# Designing a minibinder for a Sporomusaceae STAS domain-containing protein

The target, a STAS domain-containing protein from Sporomusaceae: MSIWVKADSQQVYINISGDVFTEHIELLQSSLLEHLYYGYRRIVLNMNDVRNFDHNGLAMLRFVRERFAKYGGVIILEDAKGHVGEF

The starting design, an 82-residue minibinder: QIVEITASPSFAKKAMKILFRVGMKAVRSNKGGGGKEAPLDKLYQKLLSEGLSEEEAEKALKEIIKFLENMDDDDFEFKITV

Structure prediction before any mutation:
């Protein structure tokens, strides 16, 4: 799995690529929540380059989205392959 | 040129936190040209507080300086492979 992060003063853009295995899910969750705790309220998460996405990642993304919503934030998902489906 | 790091998941987690924090401080404190001026002494002490030895903290600090030198004035980017 590769994670490409681009950030400015207002938002974070994250591109994930390759195979996302179970051992990667905690790293992704921690990364996304760290941005929220640093005050970012807008994350663009691009998963279009993901080849395989572990099914435990669905629950993780929904949890993180709920956490962002509690602090008035948003995660915008770019997922043309439909790994997550309904977000 | 962007900084690329290949690491274990546990090291990647620490690296992402540090790079993100350093990049954000540089971007937020910047008036359009100062994104490469970080308080190195404060950063070194932070690295020691995370449990790094003096040797490890010096090596990590050199990598962070490279990250700051390669970033644009208004944003930052990095890549981590696990």

The site combines a target strand, Met1 to Ala7, with a helical face that includes Leu27, Ser31, Glu34, His35 and Tyr38. Loop residues such as Ser9 and Tyr40 border it. The binder pairs its last strand with the target strand and lays its first helix against the helical face.

All structures and outcomes here are computed, not measured in an assay. Each candidate makes replacements in the best binder so far, called the reference.

## Candidate 1

Problem: Consider alanine in place of Lys14. Does it raise, lower or preserve binding?

Solution: It raises predicted binding, and this becomes the reference. Neither residue at this first-helix position steadily touches the target. Nearby, Met16 loses target Ser31 and Phe20 loses target Val12, which does not explain the gain.

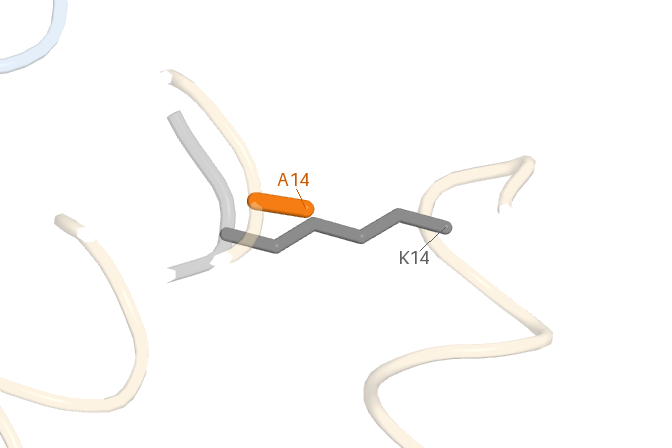
Alanine in place of Lys14, with the old side chain gray, the new one orange and no target residue (blue in other close-ups) near enough to draw. Dashes in these pictures mark polar contacts in a single prediction; the text follows the consensus of the predictions, so the two can differ.

## Candidate 2

Problem: How does threonine in place of Met24 look for binding?

Solution: Unremarkable, with predicted binding about the same, so the reference stays. The shorter side chain still reaches target Tyr38 and Tyr40 from the helix, suggesting that methionine's length is unnecessary.

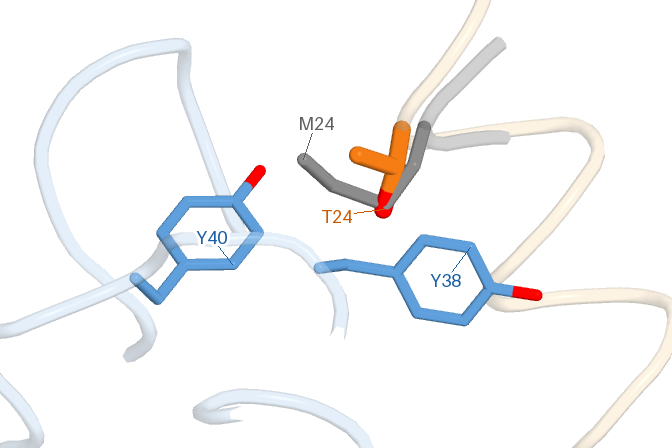
Threonine in place of Met24, beside target Tyr38 and Tyr40.

## Candidate 3

Problem: Are serine in place of Asp75 and tyrosine in place of Phe76 a help, a hindrance or neither?

Solution: A large predicted hindrance, and both are dropped. Loop residue 75 still touches target Asp8, while Tyr76 keeps its strand pairing with target Ala7 and adds a hydrogen bond to His35. The binder's helix loses contacts with target Ser30, Glu34 and Tyr40, though neither replacement can be blamed alone.

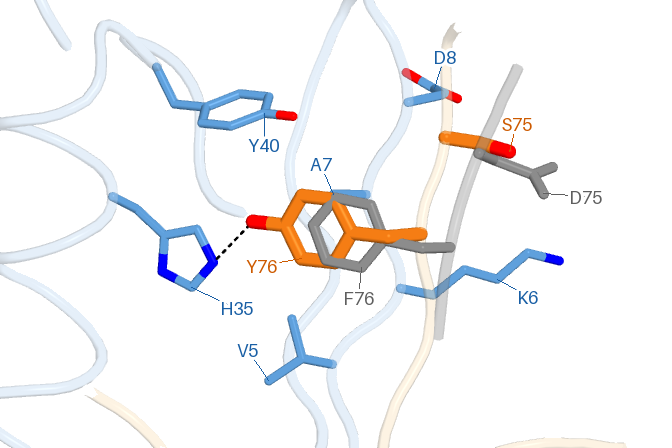
Serine in place of Asp75 and tyrosine in place of Phe76, near target Ala7, Asp8 and His35.

## Candidate 4

Problem: Does leucine in place of Phe78 leave binding unchanged?

Solution: No, predicted binding falls sharply, so Phe78 stays. Leucine preserves the strand's backbone hydrogen bonding to target Val5 but loses the packing against it. The aromatic ring probably fills space that leucine cannot.

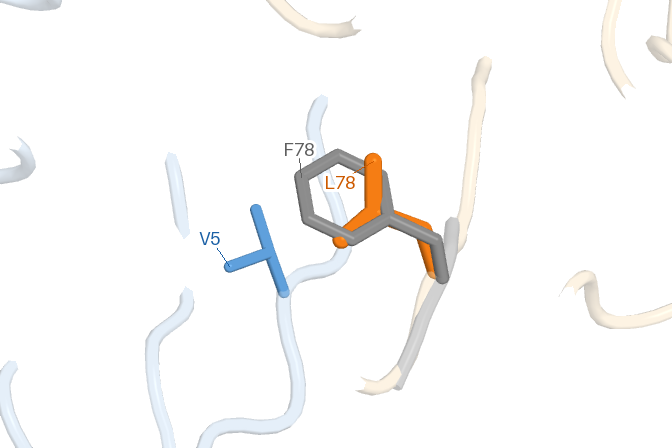
Leucine in place of Phe78, beside target Val5.

## Candidate 5

Problem: Consider tryptophan in place of Phe78. Does binding rise, fall or hold?

Solution: Predicted binding falls steeply, and the reference stands. Tryptophan keeps both the pairing and the packing with target Val5, but binder Val82 loses its packing against target Met1 and Leu27. The larger ring may disturb the fit farther along the strand.

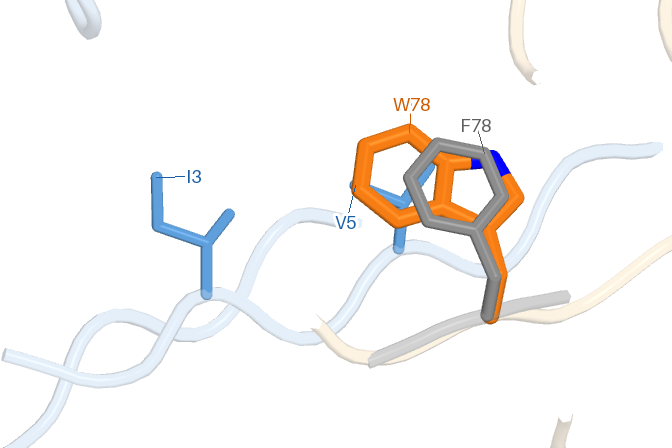
Tryptophan in place of Phe78, beside target Ile3 and Val5.

## Candidate 6

Problem: How does serine in place of Ile80 look for binding?

Solution: Very poor; predicted binding deteriorates greatly, so Ile80 stays. Its backbone pairs with target Ile3, whereas the serine variant cannot be placed reliably on the target. Isoleucine favors strands, and a small polar residue may undermine this one.

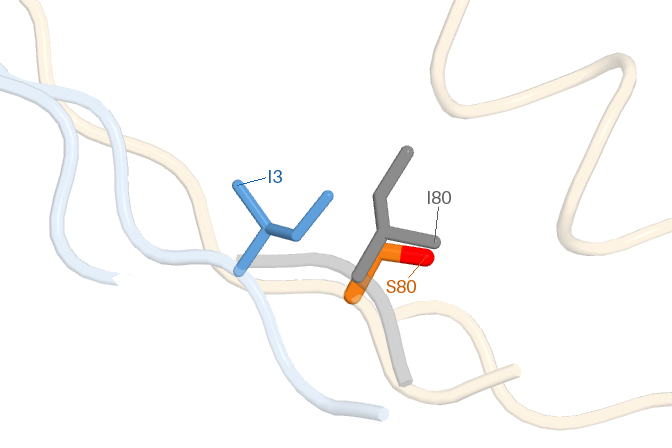
Serine in place of Ile80, with target Ile3.

## Candidate 7

Problem: What is the verdict on threonine in place of Ile2 with leucine in place of Lys17: help, hindrance or neither?

Solution: A major hindrance in the prediction, and neither is kept. Loop position 2 only grazes target Trp4 either way. On the helix, Leu17 still touches target Glu34 but cannot form lysine's salt bridge. Losing that charge plausibly contributes, though its effect is not isolated.

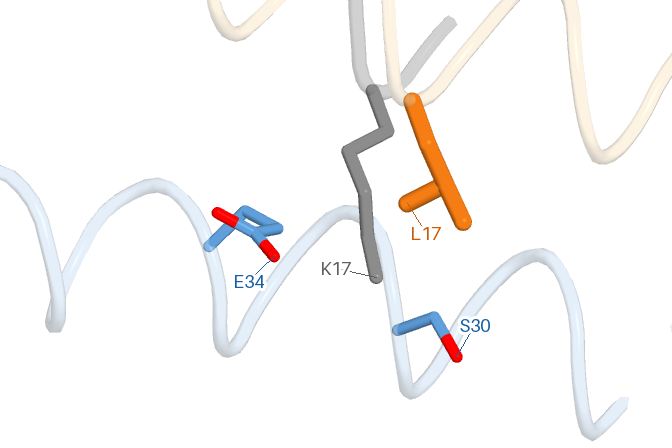
Leucine in place of Lys17, near target Ser30 and Glu34.

## Candidate 8

Problem: Do isoleucine in place of Phe20 and asparagine in place of Thr81 leave binding unchanged?

Solution: No, predicted binding goes up, and both enter the reference. Ile20 keeps target Glu34 and His35 while giving up Tyr38 and Tyr40, and binder Met16 regains target Ser31. On the strand, Asn81 hydrogen-bonds to target Ser2 as threonine did. The helix may sit better, but the credit belongs to the pair.

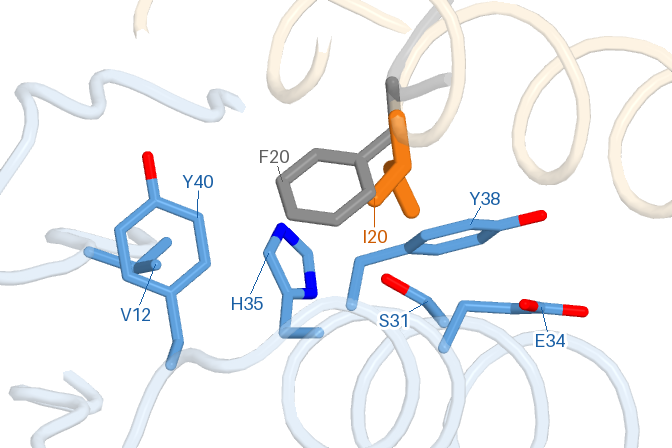
Isoleucine in place of Phe20, near target Glu34, His35, Tyr38 and Tyr40.

## Candidate 9

Problem: Consider arginine in place of Lys17 and isoleucine in place of Asp75. Do they raise, lower or preserve binding?

Solution: They lower predicted binding and are discarded. Arg17 still lies against target Glu34, while position 75 shifts from target Asp8 to Lys6. A hydrophobic side chain may suit those charged neighbors poorly, although either replacement could be responsible.

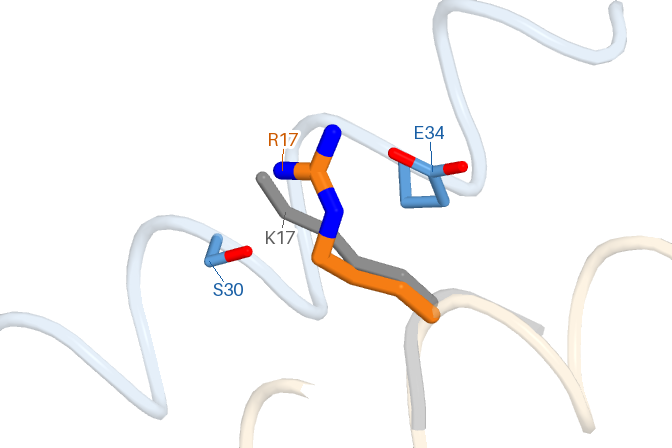
Arginine in place of Lys17, near target Ser30 and Glu34.

## Candidate 10

Problem: How does tyrosine in place of Phe76 look on its own?

Solution: Poor; modelled binding weakens, so Phe76 stays. Tyrosine retains target Ala7 and adds a hydrogen bond to His35, while binder Met16 loses target Ile3. The new bond may not repay the cost of taking a hydroxyl out of water.

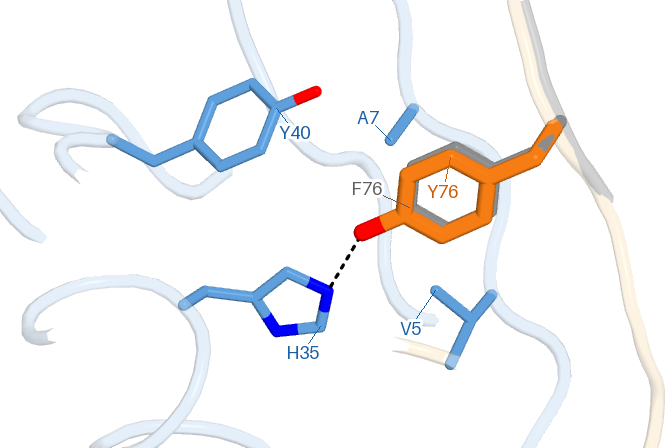
Tyrosine in place of Phe76, near target Ala7 and His35.

## Candidate 11

Problem: Do isoleucine in place of Met24 and leucine in place of Phe76 help, hinder or do neither?

Solution: They greatly hinder predicted binding and are dropped. Ile24 adds target His35 to its tyrosine contacts, and Leu76 holds on to target Ala7. Elsewhere, packing against target Met1, Asp8 and Ser31 is lost. The missing ring may matter, but so may the branched residue at 24.

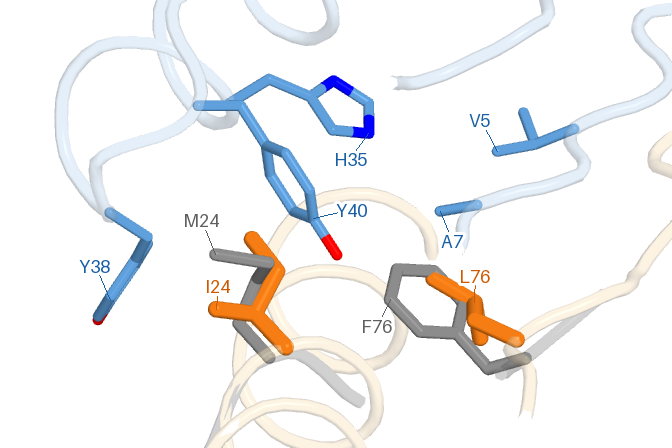
Isoleucine in place of Met24 and leucine in place of Phe76, near target Ala7, His35, Tyr38 and Tyr40.

## Candidate 12

Problem: Does leucine in place of Ile65 leave binding unchanged?

Solution: Yes, predicted binding is essentially unchanged, and the reference stays. These similar side chains sit in the binder's third helix, and neither makes lasting contact with the target.

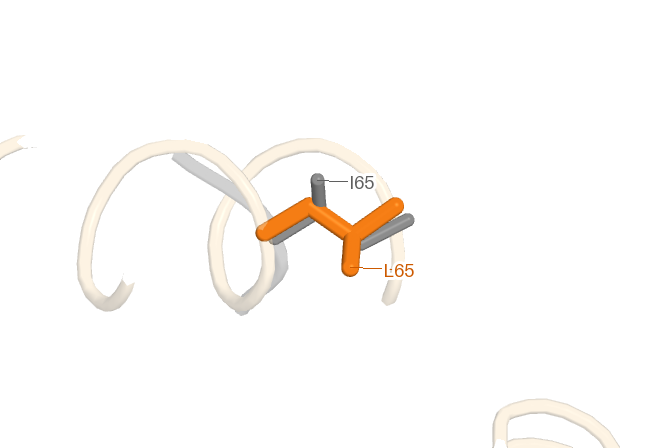
Leucine in place of Ile65, with no target residue close enough to show.

## Candidate 13

Problem: Consider serine in place of Glu77 and proline in place of Phe78. Does binding rise, fall or hold?

Solution: Predicted binding plunges, and both are rejected. In the reference, Glu77 hydrogen-bonds to target Trp4 and touches Lys6, while Phe78 pairs with target Val5. The variant has no dependable bound arrangement. Proline lacks a backbone amide hydrogen and probably disrupts strand pairing, though serine may also contribute.

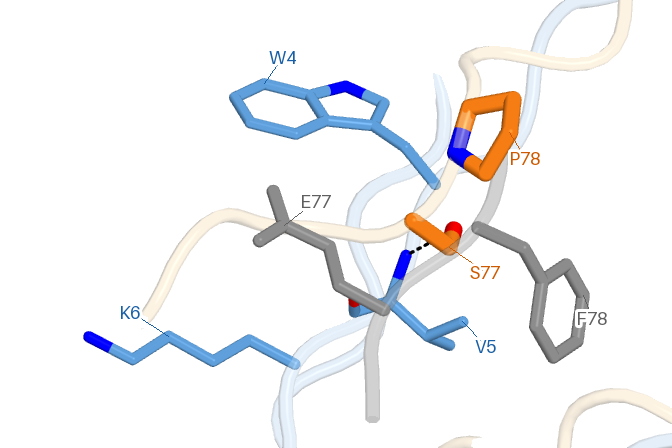
Serine in place of Glu77 and proline in place of Phe78, with target Trp4, Val5 and Lys6.

## Candidate 14

Problem: How does serine in place of Met24 look for binding?

Solution: Promising: predicted binding improves, and Ser24 joins the reference. It still touches target Tyr38 and Tyr40. Binder Arg21 gains a hydrogen bond to target Tyr38, and binder Arg28 settles against target Gly39 and Tyr40. A smaller residue may let these arginines approach more closely.

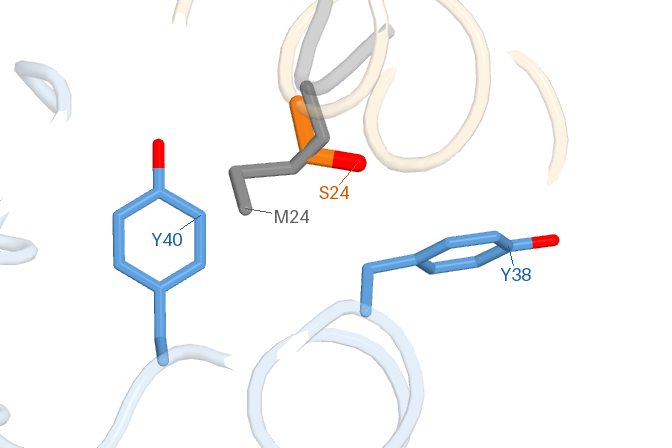
Serine in place of Met24, beside target Tyr38 and Tyr40.

## Candidate 15

Problem: Are tyrosine in place of Arg28 and leucine in place of Phe78 a help, a hindrance or neither?

Solution: A severe predicted hindrance, so the reference stands. From the helix, Arg28 hydrogen-bonds to the backbone of target Ser9, Tyr38 and Gly39, whereas tyrosine merely brushes Tyr38 and Gly39. Leu78 again loses packing against target Val5. Since leucine alone was already very costly, tyrosine's share is unclear.

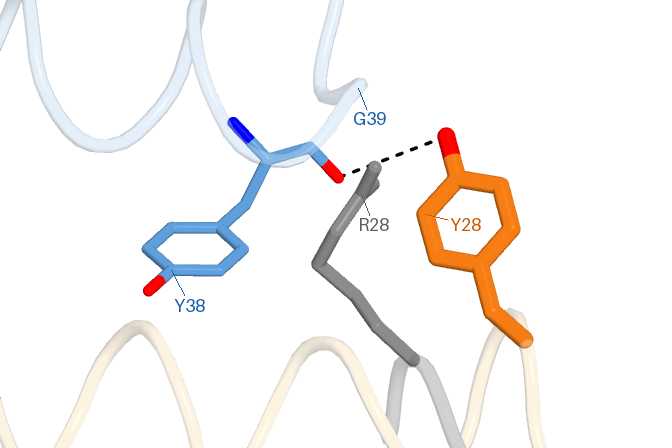
Tyrosine in place of Arg28, near target Tyr38 and Gly39, with the old binder overlaid on the new pose.

## Candidate 16

Problem: With Ser24 present, does tyrosine in place of Phe76 leave binding unchanged?

Solution: Yes, computed binding is about the same, and Phe76 is retained. Tyrosine again hydrogen-bonds to target His35, here giving up contact with Tyr40. Its earlier penalty seems to depend on the surrounding binder residues.

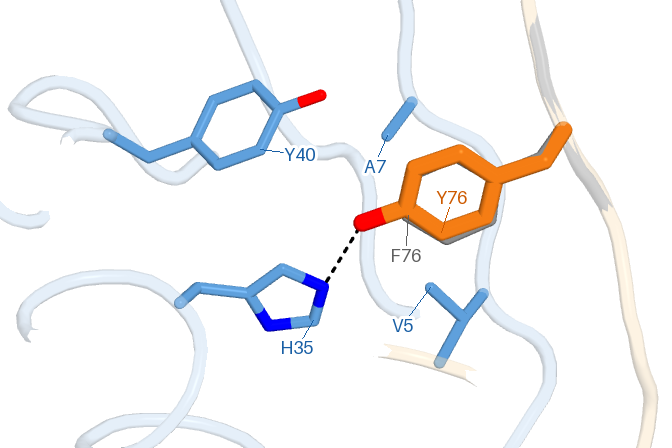
Tyrosine in place of Phe76, near target Ala7, His35 and Tyr40.

## Candidate 17

Problem: Consider threonine in place of Ser24. Does it raise, lower or preserve binding?

Solution: It roughly preserves predicted binding, and Ser24 stays. Both small side chains touch target Tyr38 and Tyr40. Binder Arg28 loses its hydrogen bond to the target's Tyr38 backbone, apparently at little cost.

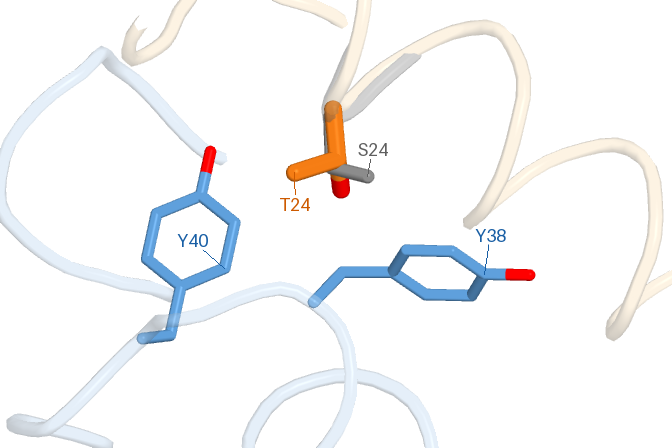
Threonine in place of Ser24, beside target Tyr38 and Tyr40.

## What this target wants

The best design is candidate 14: QIVEITASPSFAKAAMKILIRVGSKAVRSNKGGGGKEAPLDKLYQKLLSEGLSEEEAEKALKEIIKFLENMDDDDFEFKINV

It carries Ala14, Ile20, Ser24 and Asn81. Its predicted binding is far better than the starting design's, and its interface is modelled with confidence.

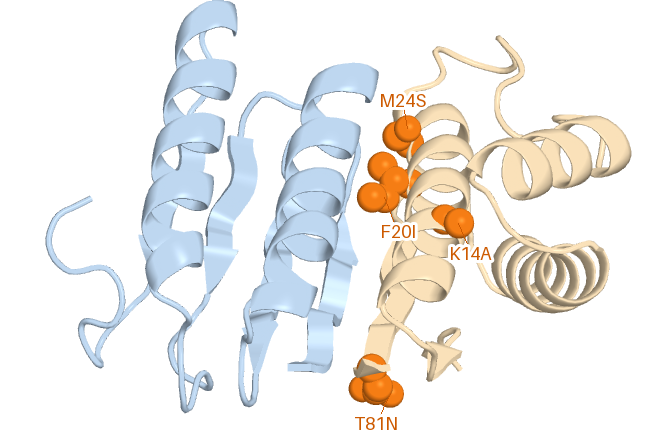
The final complex, with the target pale blue, the binder pale orange and the replaced side chains as orange spheres.

The predictions favor an intact binder strand, with Phe76, Phe78, Ile80 and Val82 pairing with target Ala7, Val5, Ile3 and Met1. Position 78 appears to need phenylalanine's size and shape, since both leucine and tryptophan fare far worse. Position 80 prefers hydrophobic, branched isoleucine to serine. Phenylalanine is also the safest choice at 76, where tyrosine's extra hydrogen bond never brings a gain.

Along the binder's helix, the predictions favor small, polar serine at 24 against the target's tyrosines, with threonine comparable in the final setting. They also favor alanine at 14, for reasons the contacts leave open, and Ile20 together with the strand's Asn81. Lys17 beside target Glu34 and Arg28 beside the target's loop backbone are worth keeping, although neither is replaced alone.

The changes to avoid, by these predictions, are resizing Phe78, putting serine at 80 and, probably, introducing proline into the pairing strand or stripping the helix of its charged contacts.